The starting design is a 73-residue minibinder that sets two helices against a glutaredoxin domain-containing protein from Verrucomicrobiota.

Target sequence: MHGLNRKIGDSPTTFIVALLHPFSLTSIVMNTPILYIKSGCPWCTEALSFFSANNVRLETREVRSNKAFMEQMVKHSNQTKTPTFVHGQFVVADFDIGEFKAALNQAPAVKAELGL

Starting binder: RIVTIEIETRGGERETFEISREDPEAFGRIYRRVIRRFRNRRSIRRIFRRAWYALFEDDDDGDERIRIRYIDR

The predicted pose of the binder on its target:
Amino acid sequence: MHGLNRKIGDSPTTFIVALLHPFSLTSIVMNTPILYIKSGCPWCTEALSFFSANNVRLETREVRSNKAFMEQMVKHSNQTKTPTFVHGQFVVADFDIGEFKAALNQAPAVKAELGL
Amino acid sequence: RIVTIEIETRGGERETFEISREDPEAFGRIYRRVIRRFRNRRSIRRIFRRAWYALFEDDDDGDERIRIRYIDR
């Protein structure tokens, strides 16, 4: 135990570790999912509404106006259609919500991470 | 490029929607109006997804005007 070597002003670090249960720590370090979209795409709108209604925080990247975002989506999914959802190794491309839910049922760990 | 979507209702009436590649927001507005009015939403989604691909995903070398017809049963 190296508690005596810690700076006196560094007490919050110890409290943070003590307050973080294994399940809470997993939630804190989770990467933010990315949803790649195209302007005007109605399935992108449906996906955003679904994620918002279920309190899934994510980053939205519009690919038609940003070449770098299009290149990222193609790297992850090997295709150019939207919406495309990326979270770590879990990638669902060109989906409607029914297709997304079906894909999520095949990835129970991701489903739990998203709170779905 | 322009896609015309013609939907024949169970009563035999025909509704026609013309959507230009130049106005993707109009596509979204028309889709939302149509999807709420028809019972077979899965078929409506499929037809509009085909129209979307023709307008915004597939390439420039195809026909200038594309017609898609759906009969609601």

On the binder's first helix, F27 and Y31 rest on target P42, with F27 also reaching W43, while E25 and Y31 hydrogen-bond to target S39 and E46, respectively. On the second helix, W52 covers target K38 and the stretch from G40 to W43. Binder R49, Y53 and E57 meet the charged target residues nearby. All structures and binding effects here are computed, and none of these binders has been made or measured. Each round is compared with the incumbent, the best design up to that point.

Round 1 combines E15R, on a strand with no lasting target contact, and G28E, where the glycine only grazes target G40. Computed binding goes down. The variant has no reliable pose, so there are no new contacts to explain the loss or assign it to either replacement.

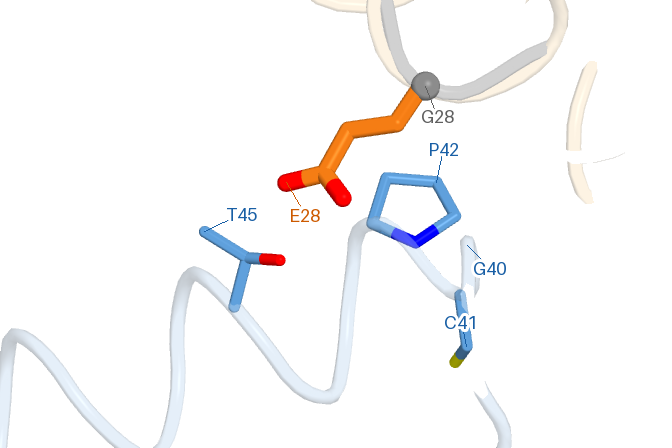
G28E is overlaid on the earlier pose near target G40, P42 and T45, with the old side chain gray, the new one orange and target residues blue. In every panel, a dashed line is a polar contact in that particular model; some don't hold up in repeat predictions, and the text doesn't count them.

Round 2 makes W52I, F56Q and E57D on the second helix. W52 covers target K38 and G40 through W43, F56 brushes target R64, and E57 forms a salt bridge with target K38 while leaning on K81. The predicted loss is large, and the placement of the binder becomes uncertain. Isoleucine probably cannot cover what the broad indole ring does, though the other replacements may contribute.

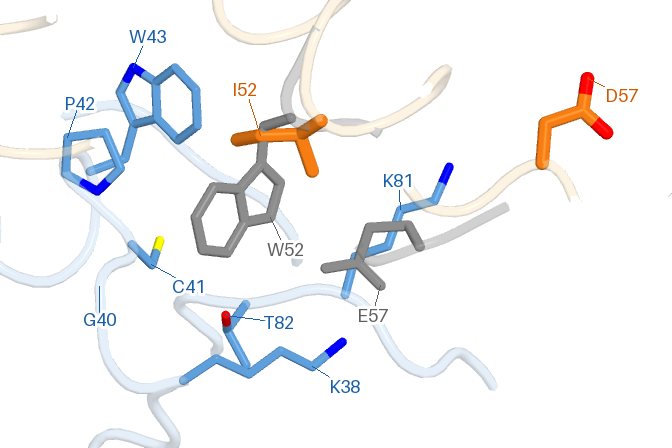
W52I and E57D are overlaid on the earlier pose beside target K38, W43 and K81.

Round 3 tries Y53W and F56Y. Y53 lies against target K81 and hydrogen-bonds to D94, while F56 hardly meets target R64. The variant comes out far behind in the prediction, with no dependable pose. Tryptophan may be too bulky to keep the bond to D94, but its effect cannot be separated from that of F56Y.

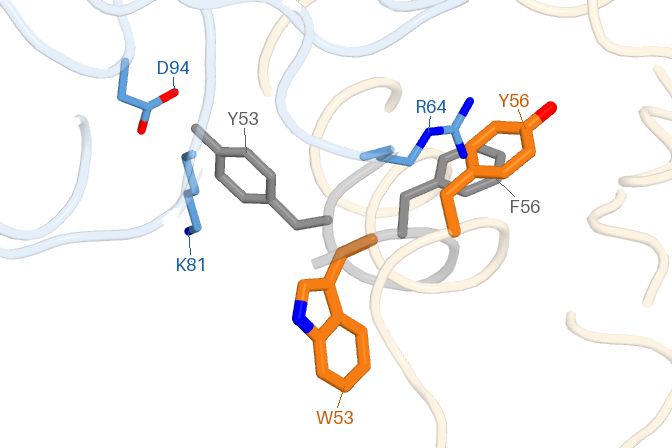
Y53W and F56Y are shown with target R64, K81 and D94.

Round 4 introduces E25V and Y31V. E25 hydrogen-bonds to target S39, and Y31 rests on target P42 while bonding to E46. The predicted effect is strongly negative, and no clear binding arrangement emerges. Valine's short, nonpolar side chain can make neither hydrogen bond and is a poor helix former, both plausible costs.

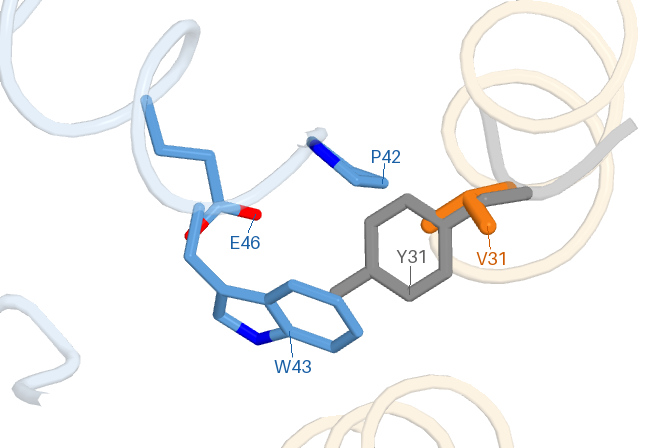
Y31V is shown with target P42, W43 and E46.

Round 5 pairs W52S, at the ring covering target G40 through W43, with Y53F, at the tyrosine bonded to target D94. The result is far inferior by the score and cannot be placed reliably. Serine gives up nearly all of the ring's surface and phenylalanine lacks the hydroxyl, so packing and hydrogen bonding likely suffer together.

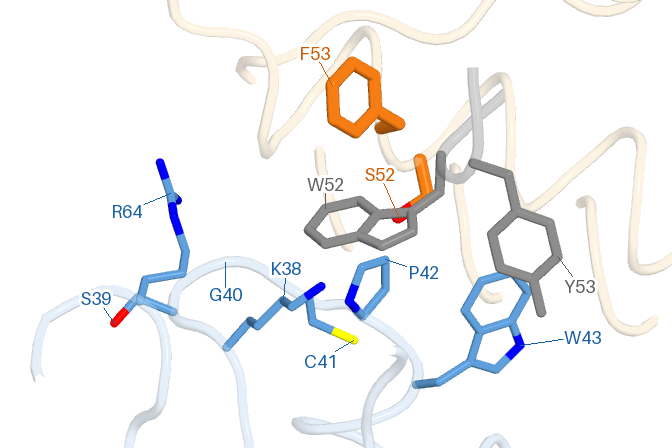
W52S and Y53F are shown with target K38 through W43 and R64.

Round 6 makes W52Y and E57D, at the tryptophan spanning target K38 and G40 through W43 and the glutamate paired with K38. This variant comes out behind in the prediction. Y52 still lies on target G40, C41 and W43 and hydrogen-bonds to R64 and the S39 backbone, but it leaves K38 and P42. D57 forms salt bridges with target K38 and R64 but leaves K81.

Elsewhere, binder Y31 gains contact with target W43 and binder R45 with target D96, while the links from binder E25 to target S39 and binder R49 to target D96 disappear. The new polar contacts apparently do not repay what the smaller side chains give up.

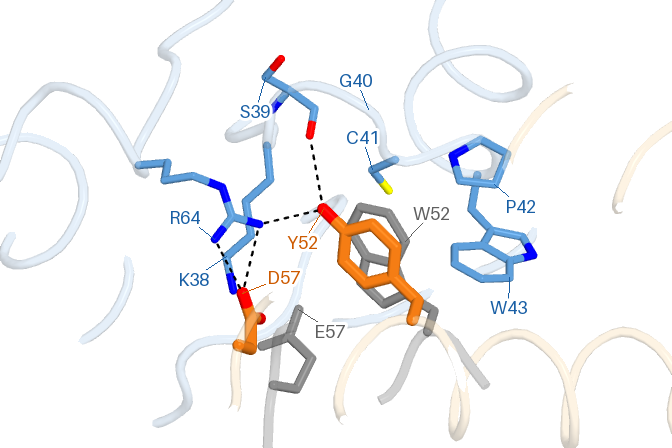
W52Y and E57D are shown with target K38 through W43 and R64.

Round 7 combines R21E, in a loop with no lasting target contact, and F48L, where the ring just grazes target W43. Computed binding goes up, and this design becomes the incumbent. Neither position changes its contacts, but binder P24 now rests on target R64 and binder Y31 packs against target W43 and E46. The benefit may be indirect, through a small change in how the first helix sits.

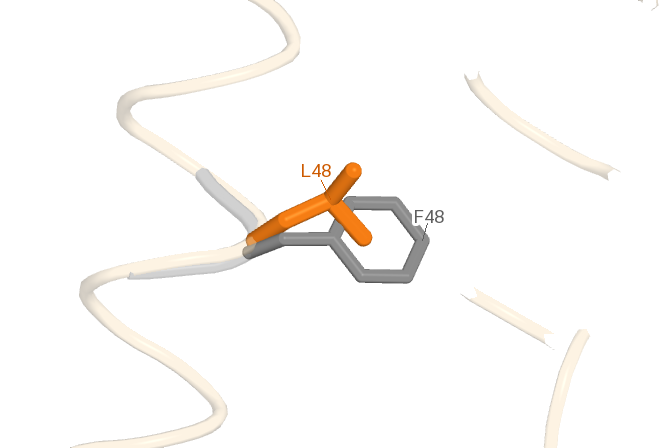
F48L is shown with the old binder overlaid on the new pose and no target residue close enough to draw.

Round 8 tries R49Y and E57Y. R49 lies on target W43, hydrogen-bonds to the D94 backbone and forms salt bridges with D94, D96 and E99. E57 touches target K81 and pairs with K38. The prediction shows a large loss and no trustworthy pose. Neutral tyrosines cannot keep these salt bridges, which suggests that matching the target's charges matters here.

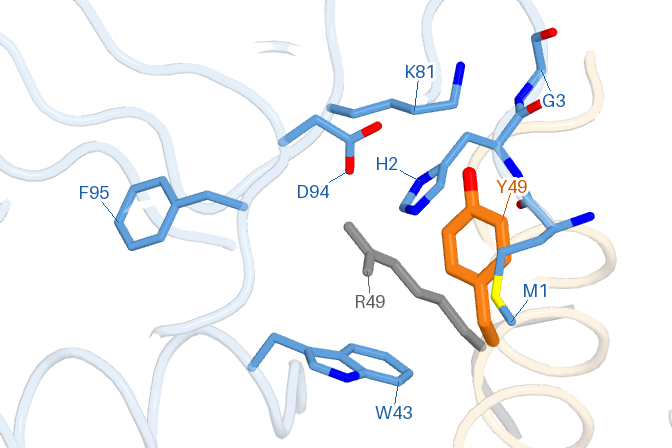
R49Y is overlaid on the earlier pose near target W43, K81, D94 and F95.

Round 9 makes I44D, at a position with no steady target contact, and Y53K, at the tyrosine touching target K81 and D94. Computed binding is about level, and the incumbent stays. K53 forms a salt bridge with target D94 but sits near the like-charged K81. Binder E57 gains a hydrogen bond to the target T82 backbone while approaching the acidic D94. Binder W52 picks up target K38, and binder P24 leaves target R64. The attractions and repulsions may roughly cancel.

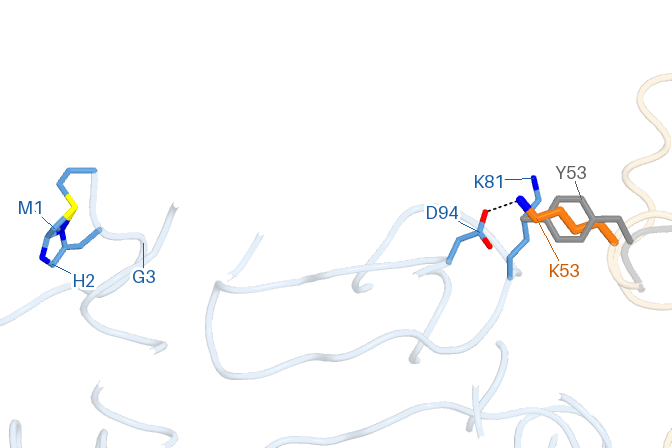
Y53K is shown with target K81, D94 and M1 through G3.

Round 10 introduces T9D on the first strand and V34I on the first helix, neither in steady contact with the target. The design is superior by the score and takes over as the incumbent. The new residues also stay clear of the interface, so contacts do not explain the predicted gain.

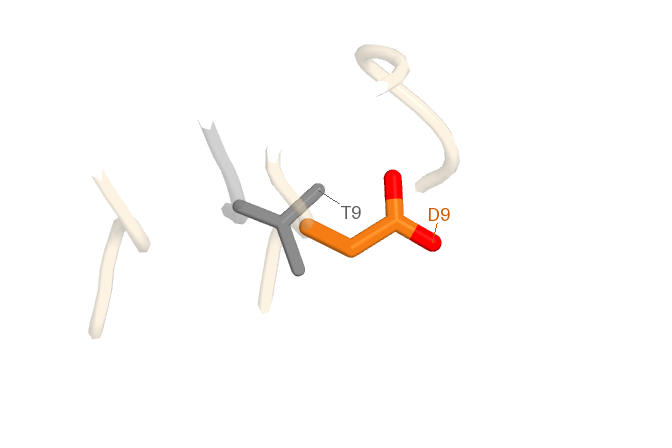
T9D is shown with no target residue close enough to draw.

Round 11 pairs G28H with Y53K. G28 skims target G40 and P42, and Y53 touches target K81 and bonds to D94. Computed binding goes down sharply, leaving the pose unresolved. Since Y53K was tolerated in round 9, histidine is the likelier cause, perhaps because its rigid ring fits poorly so near the target's backbone.

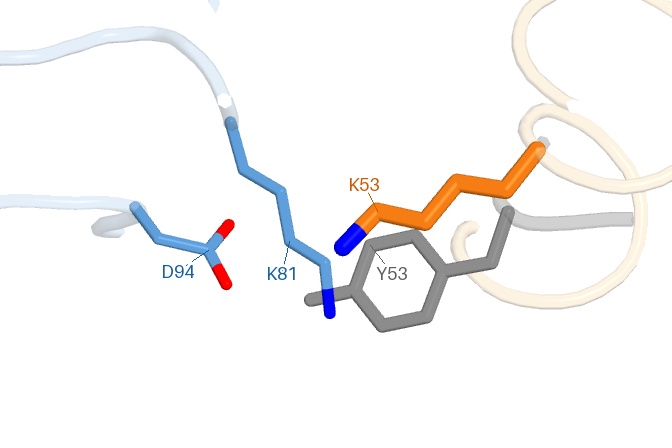
Y53K is shown with target K81 and D94.

Round 12 makes F27Y and Y31H. Both original rings lie on target P42 and W43, and Y31 also bonds to E46. The predicted effect is heavily negative, with no convincing placement. Both replacements add polarity against a largely nonpolar proline and tryptophan surface, and histidine may be too short to reach E46.

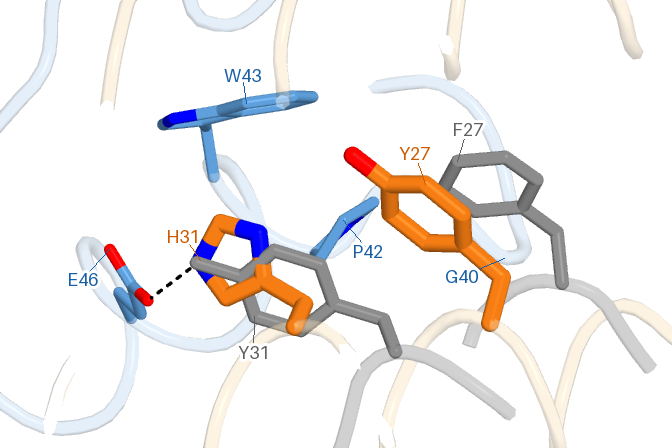
F27Y and Y31H are shown with target G40, P42, W43 and E46.

Round 13 combines P24Y, R45F and W52M. In the incumbent, P24 rests on target S39, R45 pairs with target E46, and W52 covers target G40 through W43. The variant falls far behind in the prediction and has no well-defined pose. A flexible methionine may be a poor substitute for the flat ring, in keeping with the earlier losses at position 52, but the other replacements could also be responsible.

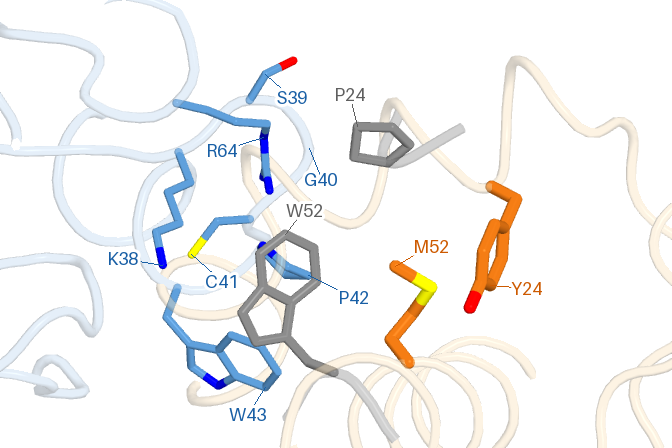
W52M and P24Y are overlaid on the earlier pose beside target K38 through W43 and R64.

Round 14 tries F27I and E57D. F27 lies on target P42 and W43, while E57 touches target K81 and forms a salt bridge with K38. A large predicted loss follows, and the pose is again uncertain. Aspartate could still reach K38 in round 6, so losing the aromatic face at position 27 may be the greater cost.

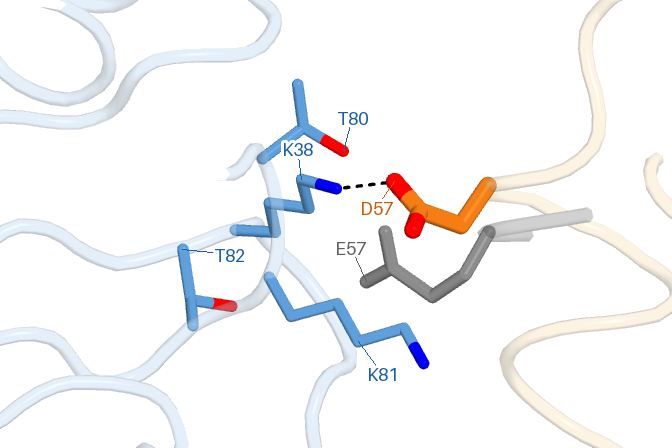
E57D is shown with target K38, T80, K81 and T82.

Round 15 makes G28E, I44L and Y53K. G28 skims target G40 and P42, I44 has no steady target contact, and Y53 touches target K81 and bonds to D94. The design comes out ahead in the prediction and becomes the incumbent. E28 settles against target G40 and P42 and hydrogen-bonds to T45, while K53 forms a salt bridge with target D94. L44 stays off the interface. As in round 9, binder W52 gains target K38, and binder E57 bonds to the target T82 backbone while nearing the like-charged D94.

Glutamate plausibly supplies contacts that glycine cannot. However, G28E was also part of the predicted loss in round 1, so its value may depend on the surrounding sequence, and no single replacement can take the credit.

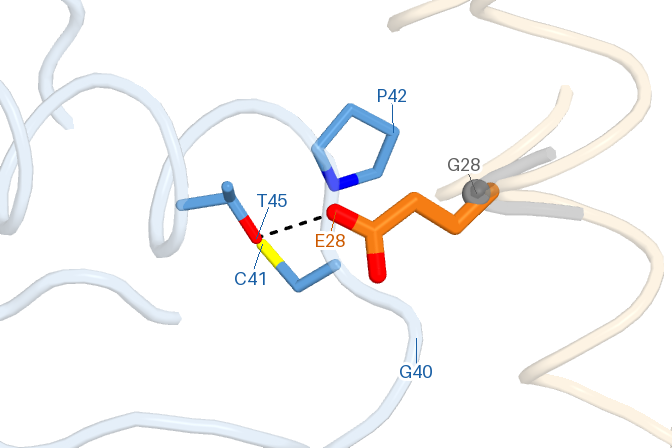
G28E is shown with target G40, C41, P42 and T45.

Round 16 pairs E28D with R45L. E28 contacts target G40, P42 and T45, and binder R45 forms a salt bridge with target E46. The predicted effect is negative. D28 keeps those contacts and adds a hydrogen bond between its backbone and that of target G40, whereas L45 only brushes target W43. The lost salt bridge could be responsible, as could aspartate's weaker preference for helices.

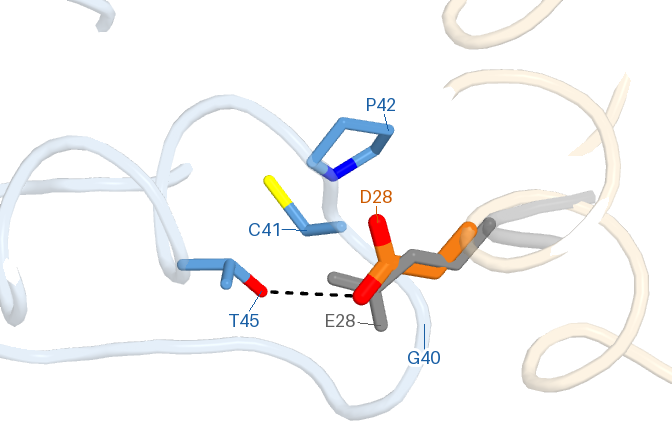
E28D is shown with target G40, C41, P42 and T45.

Round 17 makes L48F and K53R. L48 grazes target W43, and K53 pairs with target D94. The variant is inferior by the score. F48 likewise only grazes W43, and binder F56 gains contact with target R64. R53 keeps the salt bridge but brings its positive charge close to target K81. That repulsion may contribute, as may undoing F48L from round 7.

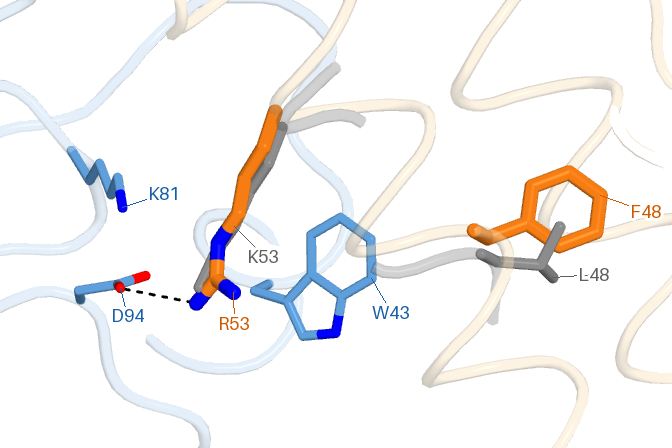
K53R and L48F are shown with target W43, K81 and D94.

Round 18 introduces V3L on the first strand and D59E in a loop, neither with a lasting target contact. There is a predicted gain, and both are kept in the new incumbent. They remain off the interface, while binder E57 gains packing against target K38 and binder R45 loses its salt bridge to target E46. These shifts do not clearly explain the result, but they suggest that this salt bridge is dispensable.

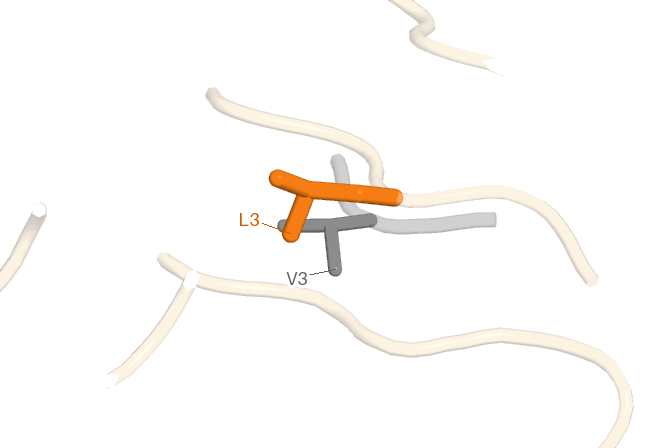
V3L is shown with no target residue close enough to draw.

The round 18 design is the best overall, far ahead of the start in the prediction and with a confidently modelled interface. It carries V3L, T9D, R21E, G28E, V34I, I44L, F48L, Y53K and D59E.

Final binder: RILTIEIEDRGGERETFEISEEDPEAFERIYRRIIRRFRNRRSLRRILRRAWKALFEDEDDGDERIRIRYIDR

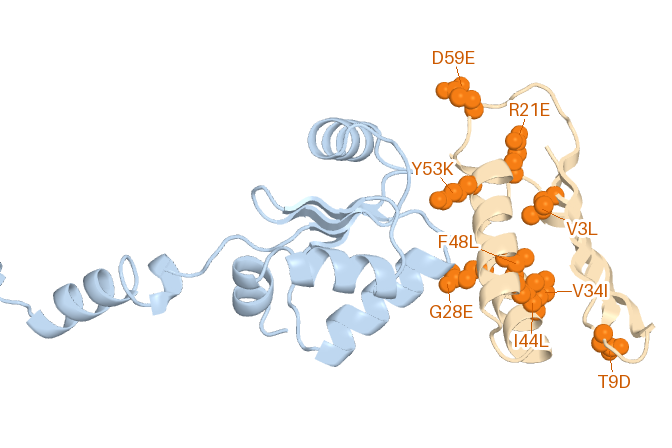
The final complex is shown with the target pale blue, the binder pale orange and side chains that differ from the start as orange spheres.

For this target, the predictions favor a binder that covers G40 through W43 with aromatic rings: phenylalanine at binder position 27, tyrosine at 31, which also bonds to target E46, and tryptophan at 52. Around those rings they favor matched polar side chains. Binder R49 meets the target's acidic D94, D96 and E99, and lysine or tyrosine at 53 engages D94. Binder E57 and D58 pair with target K38 and K81, respectively, while binder E25 and E28 hydrogen-bond to target S39 and T45.

The predictions disfavor shrinking those rings or making them more polar, removing the charges at binder positions 49 and 57, shortening E57, and placing histidine at 28 or tryptophan or arginine at 53. Each of these was tried only alongside other replacements, so the individual costs are inferred. Every predicted gain leaves F27, Y31, R49, W52 and E57 intact and includes a replacement away from the interface, which makes the rest of the scaffold worth exploring too.